Q: The target is a putative transcription regulator of the Lrp/AsnC family: MVTAFILMVTAAGKEREVMEKLLAMPEVKEAYVVYGEYDLVVKVETETLKDLDQFITEKIRRMPEIQMTSTMIAI

The starting binder is a nanobody: QVQLAETGGGLVQPGGARTLSCAASESIFRTYTMGWYRQAPGKPRELVAEITTGGSTKYGDSLKGRFTISRDNAANTVNLQMNNLAPEDTALYYCNADLREGLYAREYWGQGTQVTVSS

Co-folded model of the target and the binder:
Amino acid sequence: MVTAFILMVTAAGKEREVMEKLLAMPEVKEAYVVYGEYDLVVKVETETLKDLDQFITEKIRRMPEIQMTSTMIAI
Amino acid sequence: QVQLAETGGGLVQPGGARTLSCAASESIFRTYTMGWYRQAPGKPRELVAEITTGGSTKYGDSLKGRFTISRDNAANTVNLQMNNLAPEDTALYYCNADLREGLYAREYWGQGTQVTVSS
């Protein structure tokens, strides 16, 4: 099992919309709108690193409201 | 603020050509794999082209060799030359910068520039 935290910046005013879309995905375990440099902190779990990469490429990159991500894999 | 800036969009006649440019800061340009993606109406955003810092390129499957990505080191830009444009190439074109280092990754997207190929 792989746990990752993805920090996101979204288009202005789209934070909750993006959060709600993310929470509907089975890989997403937690998502929060936050203050600071980022708009969202998202916790994801996948079985493998390959599955994490597929989640990013097939789901995250398809959402144009997301302008920046920073992904940190937990050890 | 804005980390990636796209220019070069607009209206193009069928069969025409156009060059898109993406400006980045020197630090992004020198360390990130840069690329172009596009999103046609009602479709998911798809890879058009990407180029590594070492100059290796990759293209989306549907482009039939009509598009070329290149780096301009003097301008800190990544350019997409598009030739023989057709109505199916109408889309919002996004610049992307992607860094992968071990257990860390970072990605930036531009706001997009519209290319419209008239029928």

Where do they meet?

A: All structures and effects on binding here are computed predictions, not measurements. Numbering runs sequentially along each chain, without an antibody scheme.

The binder's CDR3 loop lies along a target strand, making backbone hydrogen bonds to target Thr69, Thr71 and Ile73, and framework Trp109 continues the pairing at target Gln67. On a nearby helix, target Arg61 forms salt bridges with binder Asp98 and Glu107, while target Asp53 pairs with binder Arg100. This nanobody is our first working design.

Q: What does changing binder Tyr108 to Phe do?

A: The mutant is about level with the working design in silico and is not kept. Either ring rests against target Met68, suggesting that the hydroxyl adds little.

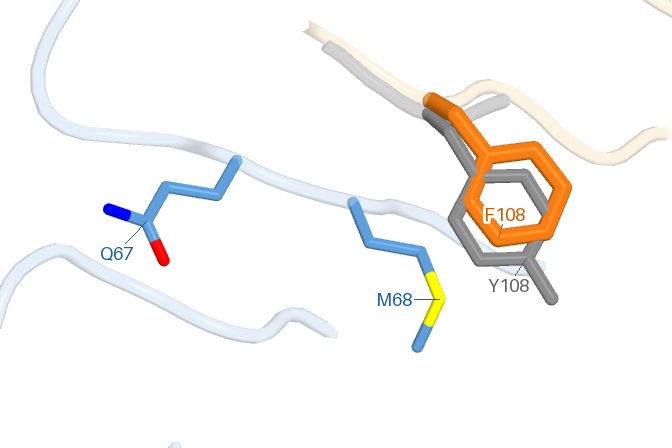
Binder Tyr108 to Phe beside target Gln67 and Met68, with the old side chain gray, the new one orange and target residues blue. These views use one predicted model apiece and draw its polar contacts as dashes; the discussion ignores those that don't recur across predictions.

Q: What about Leu103 to Arg, Glu107 to Trp and Tyr108 to Trp together?

A: This mutant underperforms in silico. Originally, Leu103 touches target Ile73 and Ile75, Glu107 pairs with target Arg61, and Tyr108 meets target Met68. The mutant cannot be placed reliably, so its contacts are unknown. Lost charge pairing or added bulk could be responsible.

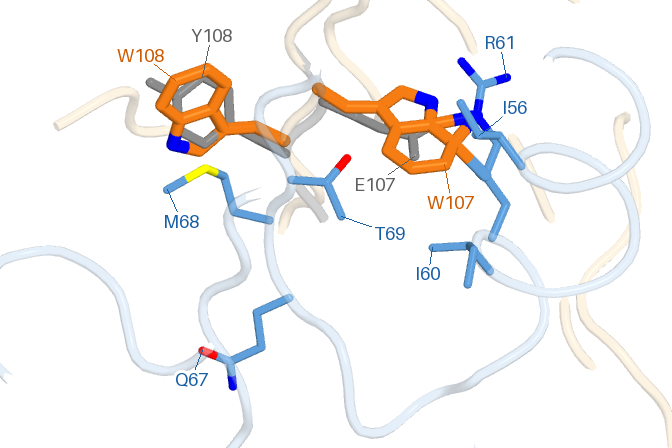
Binder Glu107 to Trp and Tyr108 to Trp near target Arg61, Met68 and Thr69.

Q: And Leu103 to Gln, Glu107 to Asp and Tyr108 to Phe?

A: The computed result is roughly a tie, so the working design stays. Gln103 retains the backbone bond to target Ile73 but loses target Ile75. The shorter Asp107 still reaches target Arg61 and adds hydrogen bonds to target Thr69, while Phe108 stays against target Met68. Gains and losses may cancel.

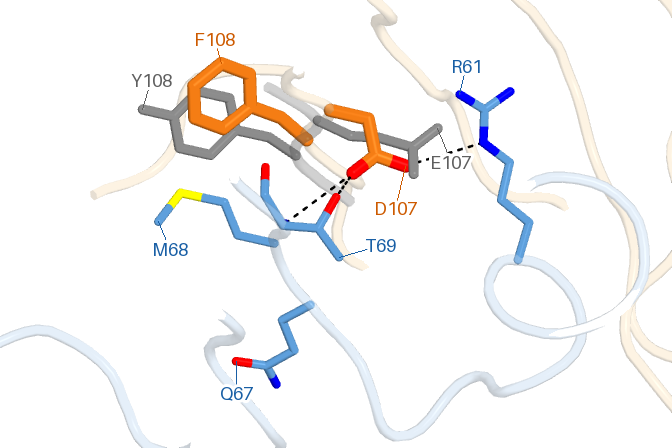
Binder Glu107 to Asp and Tyr108 to Phe with target Arg61, Gln67, Met68 and Thr69.

Q: How do Leu103 to Ile, Tyr104 to Arg and Tyr108 to His fare?

A: Together they underperform in silico. Tyr104 normally hydrogen-bonds to target Ser70 and lies against target Met72. No dependable arrangement emerges for the mutant. More polar residues may suit the target's two methionines poorly, but no single replacement can be blamed.

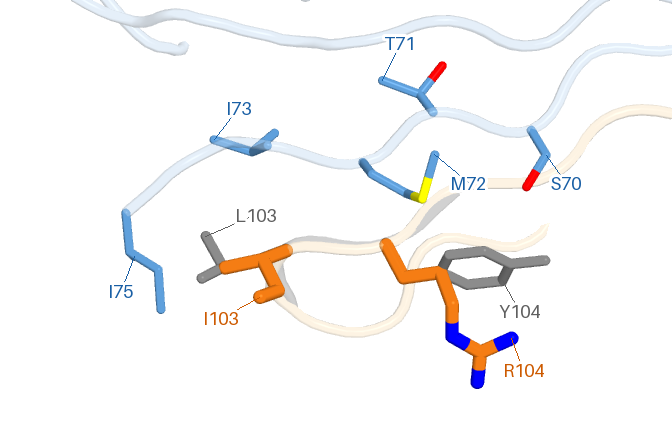
Binder Leu103 to Ile and Tyr104 to Arg along target Ser70, Met72, Ile73 and Ile75.

Q: What happens with Asp98 to Glu?

A: Predicted performance hardly moves, and Asp98 stays. Both acids form a salt bridge with target Arg61, so the extra length seems tolerated.

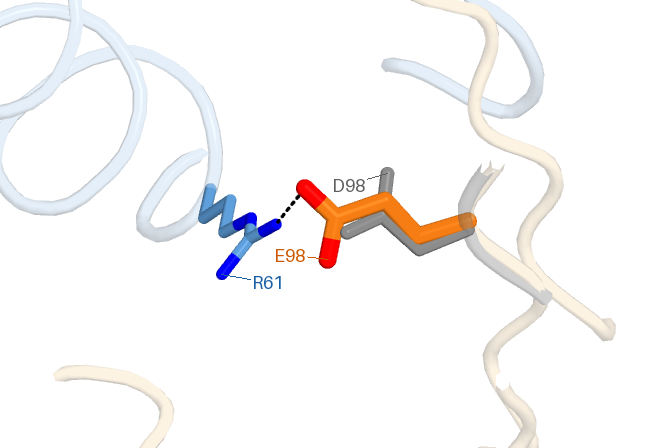
Binder Asp98 to Glu beside target Arg61.

Q: And Glu107 to Leu?

A: It underperforms the working design in silico. Glutamate lies against target Arg61 and complements its charge, which leucine cannot do. That plausibly explains the decline, although the mutant's modelled position is too uncertain to confirm it.

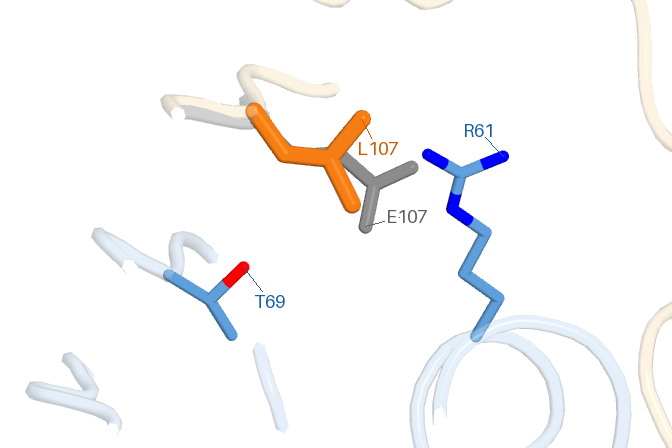
Binder Glu107 to Leu near target Arg61 and Thr69.

Q: What does Ala105 to Tyr do?

A: This mutant outperforms in silico and becomes the working design. Alanine offers only a backbone bond to target Thr71. Tyrosine keeps it and settles against target Ile56, Thr71 and Ile73, probably helping by covering a largely nonpolar patch between helix and strand. Binder Arg106 also gains a hydrogen bond to target Ser70.

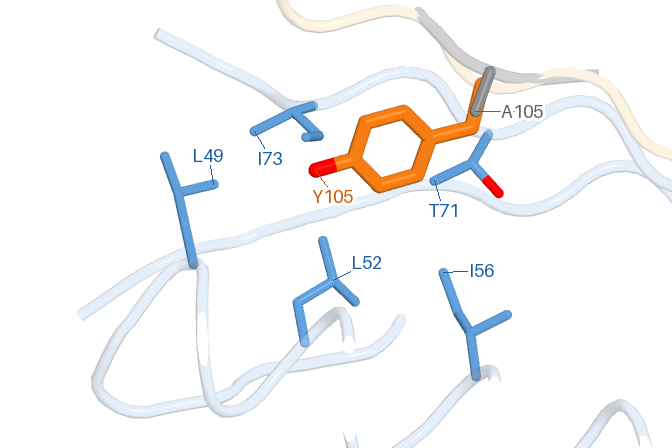
Binder Ala105 to Tyr among target Leu49, Leu52, Ile56, Thr71 and Ile73.

Q: From there, what about Leu103 to Phe, Tyr104 to Glu and Tyr108 to Val?

A: In silico, the combination underperforms. Leu103 now touches target Leu49 and Ile73, whereas Phe103 touches only the latter and loses its backbone bond. Glu104 still hydrogen-bonds to target Ser70 but gives up the ring's packing there and on target Met72. Val108 keeps target Met68. Elsewhere, binder Arg45 loses contact with target Arg62, and binder Arg106 its bond to target Ser70. The cost may be spread across these losses.

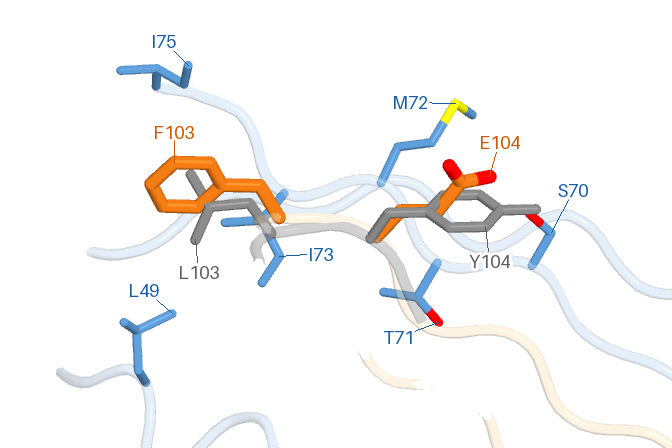
Binder Leu103 to Phe and Tyr104 to Glu near target Leu49, Ser70, Met72 and Ile73.

Q: And Leu103 to Tyr with Tyr104 to Phe?

A: The pair outperforms the working design in silico, and both replacements are carried forward. Tyr103 keeps the backbone bond and packing at target Ile73 but loses target Leu49. Phe104 remains against target Ser70 and Met72 without the hydrogen bond. With no contact gained, the reason is unclear, and neither replacement can take sole credit.

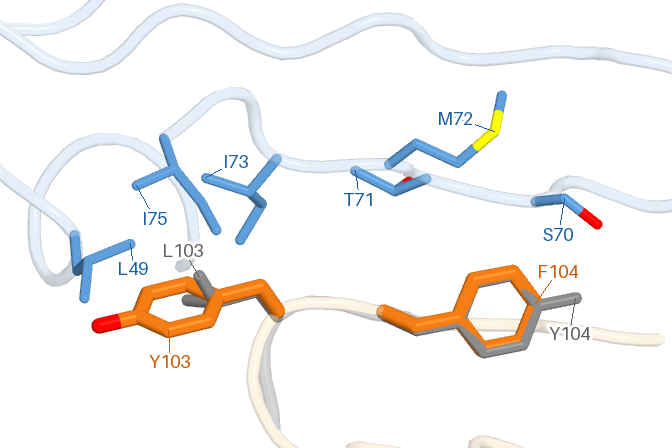
Binder Leu103 to Tyr and Tyr104 to Phe near target Leu49, Ser70, Met72 and Ile73.

Q: What follows from changing Phe104 to Thr?

A: The mutant underperforms by a wide margin in silico. The ring's contacts with target Ser70 and Met72 give way to a glancing touch on target Thr71. Threonine is probably too small to cover this stretch.

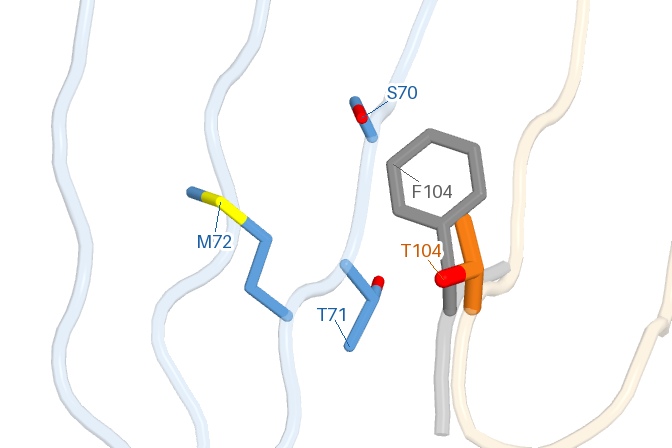
Binder Phe104 to Thr beside target Ser70, Thr71 and Met72.

Q: What about returning Tyr105 to Ala?

A: That underperforms heavily in silico. The backbone bond survives, but packing against target Ile56, Thr71 and Ile73 disappears, and binder Phe104 loses target Ser70. This particular working design appears to depend on the tyrosine ring.

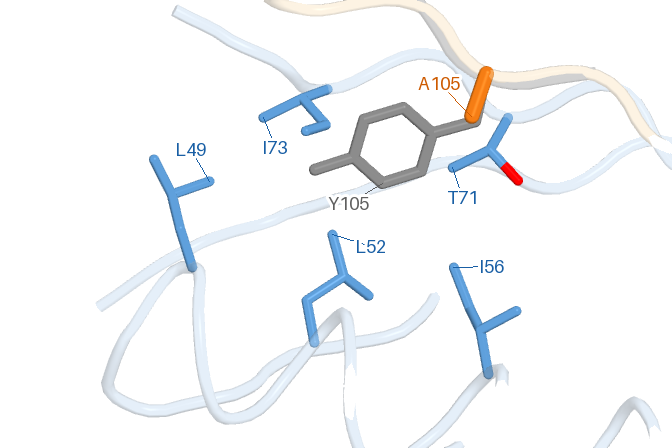
Binder Tyr105 to Ala among target Leu49, Leu52, Ile56, Thr71 and Ile73.

Q: And Asp98 to Asn?

A: It greatly underperforms in silico. The neutral amide only grazes target Arg61, where the acid forms a salt bridge. Binder Arg100 no longer sits near that arginine's like charge, but binder Phe104 loses target Ser70. In this setting, the losses seem to outweigh any relief from repulsion.

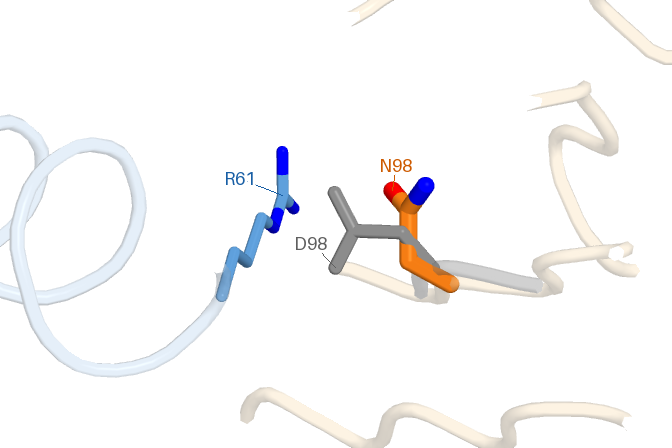
Binder Asp98 to Asn beside target Arg61.

Q: What happens when Asp98 to Asn, Tyr105 to Ala and Glu107 to Asp are combined?

A: This mutant outperforms in silico, and all three replacements enter the working design. Asn98 rests against target Arg61 without a salt bridge, and Ala105 keeps only its backbone bond to target Thr71. Asp107 preserves the salt bridge to target Arg61 and the backbone bond to target Thr69. Binder Arg100 is again clear of target Arg61, while binder Phe104 loses target Ser70 and Met72.

These contacts do not explain the gain. Two of the replacements are very costly alone, so their effects evidently depend on context. Perhaps the shorter acid lets the loop settle differently.

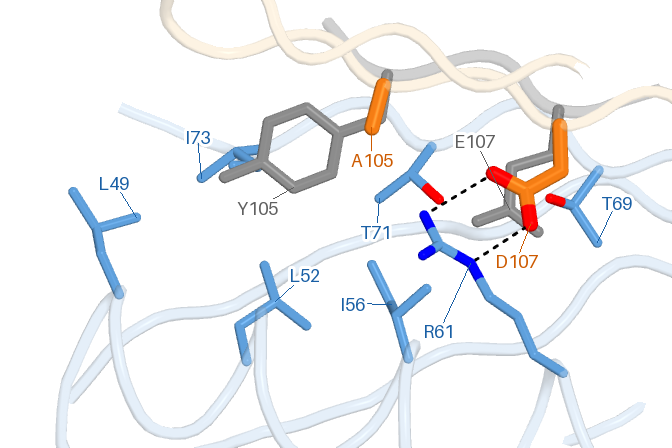
Binder Tyr105 to Ala and Glu107 to Asp with target Ile56, Arg61, Thr69 and Thr71.

Q: How about Thr53 to Ile, Ala105 to Arg and Asp107 to Thr in the binder?

A: The mutant underperforms severely in silico. Binder position 53, in CDR2, makes no lasting target contact either way. Arg105 gains a salt bridge to target Asp53 and packing on target Thr71, but Thr107 loses the bridge to target Arg61. Binder Tyr103 reaches target Leu49 yet loses its backbone bond to target Ile73, and binder Arg45 loses its bond to target Ile66. The new charge pair apparently cannot compensate.

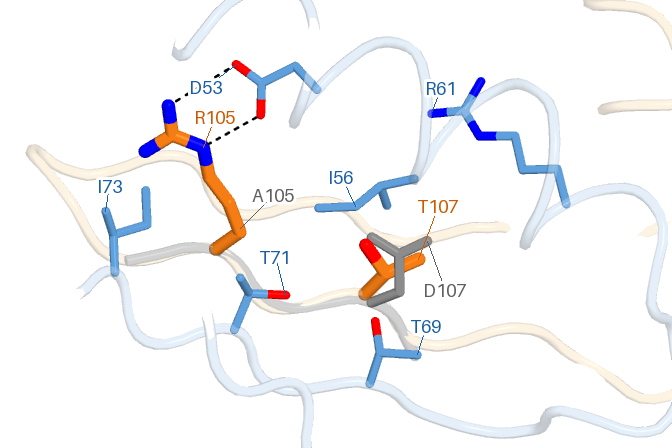
Binder Ala105 to Arg and Asp107 to Thr near target Asp53, Arg61, Thr69 and Thr71.

Q: And Tyr103 to Gly, Arg106 to Pro and Asp107 to Thr?

A: In silico, this set underperforms by a long way, and it yields no trustworthy complex. It removes the ring against target Ile73 and Ile75, the arginine touching target Met68 and Ser70, and the acid facing target Arg61. Flexible glycine and constrained proline may also disturb the strand pairing.

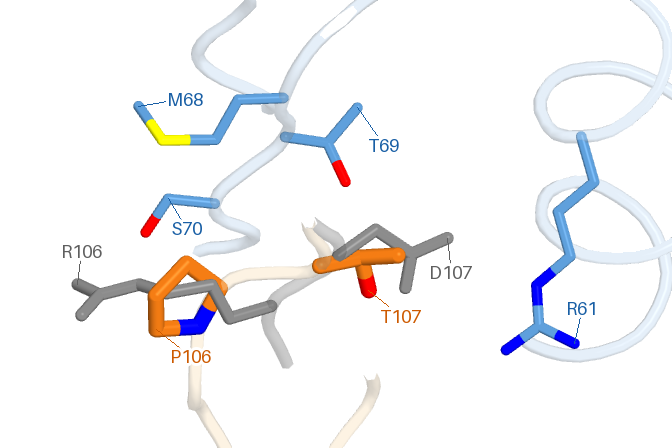
Binder Asp107 to Thr and Arg106 to Pro near target Arg61, Met68, Thr69 and Ser70.

Q: What about Ala105 to Arg with Asp107 to Asn?

A: The pair sharply underperforms in silico. Arg105 adds a salt bridge to target Asp53 and lies against target Ile56 and Thr71. Asn107 offers target Arg61 a hydrogen bond in place of a salt bridge, and binder Tyr103 loses its backbone bond to target Ile73. The missing charge is a likely cause, though Arg105 could also shift the loop.

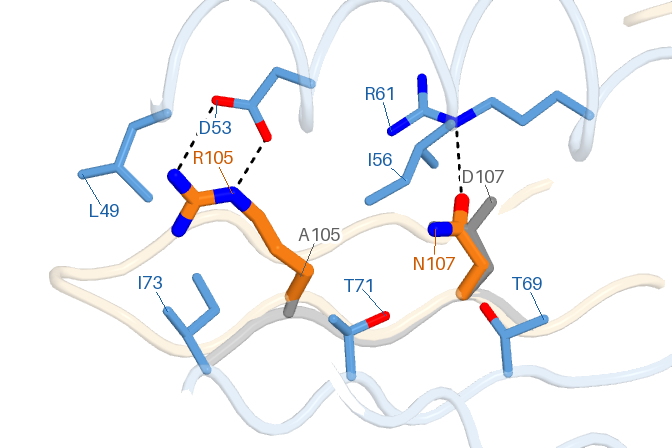
Binder Ala105 to Arg and Asp107 to Asn near target Asp53, Ile56, Arg61 and Thr71.

Q: Which design comes out best overall?

A: The one carrying Asp98 to Asn, Leu103 to Tyr, Tyr104 to Phe and Glu107 to Asp, with position 105 back at alanine. It far outperforms the start in silico, and its interface is predicted with confidence.

Its sequence is: QVQLAETGGGLVQPGGARTLSCAASESIFRTYTMGWYRQAPGKPRELVAEITTGGSTKYGDSLKGRFTISRDNAANTVNLQMNNLAPEDTALYYCNANLREGYFARDYWGQGTQVTVSS

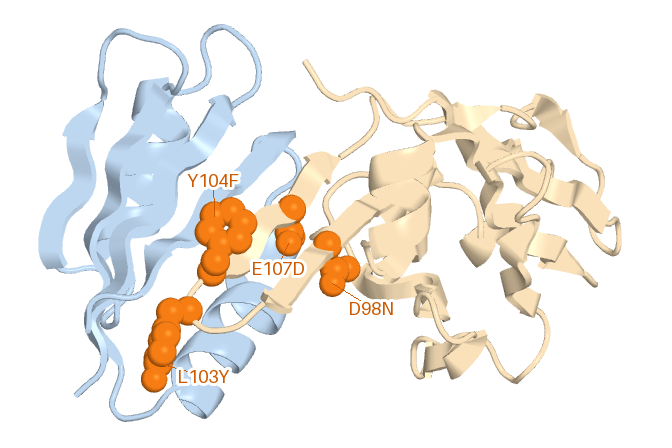
The whole final complex, with the target pale blue, the binder pale orange and side chains that differ from the start as orange spheres.

Q: So what does this target want from a binder?

A: The predictions favor backbone pairing from binder positions 103, 105, 107 and 109 to the target strand. Around it, framework Tyr37 and Trp109 meet target Arg61, binder Arg45 bonds to the adjoining target backbone, and binder Arg100 pairs with target Asp53.

The clearest side-chain preference is an acid at binder 107, facing target Arg61. Every mutant without one underperforms, though only leucine is tested alone. The predictions also favor Tyr103 with Phe104, although Phe104 has no steady contact in the best design, and they accept Tyr or Phe at 108 against target Met68. Binder positions 98 and 105 depend on their neighbors: an acid and tyrosine suit Glu107, while asparagine and alanine do well together with Asp107.

The computed results argue against removing the charge at 107, even with a new salt bridge from Arg105, against giving up the ring at 104 and, more tentatively, against glycine or proline in the paired stretch.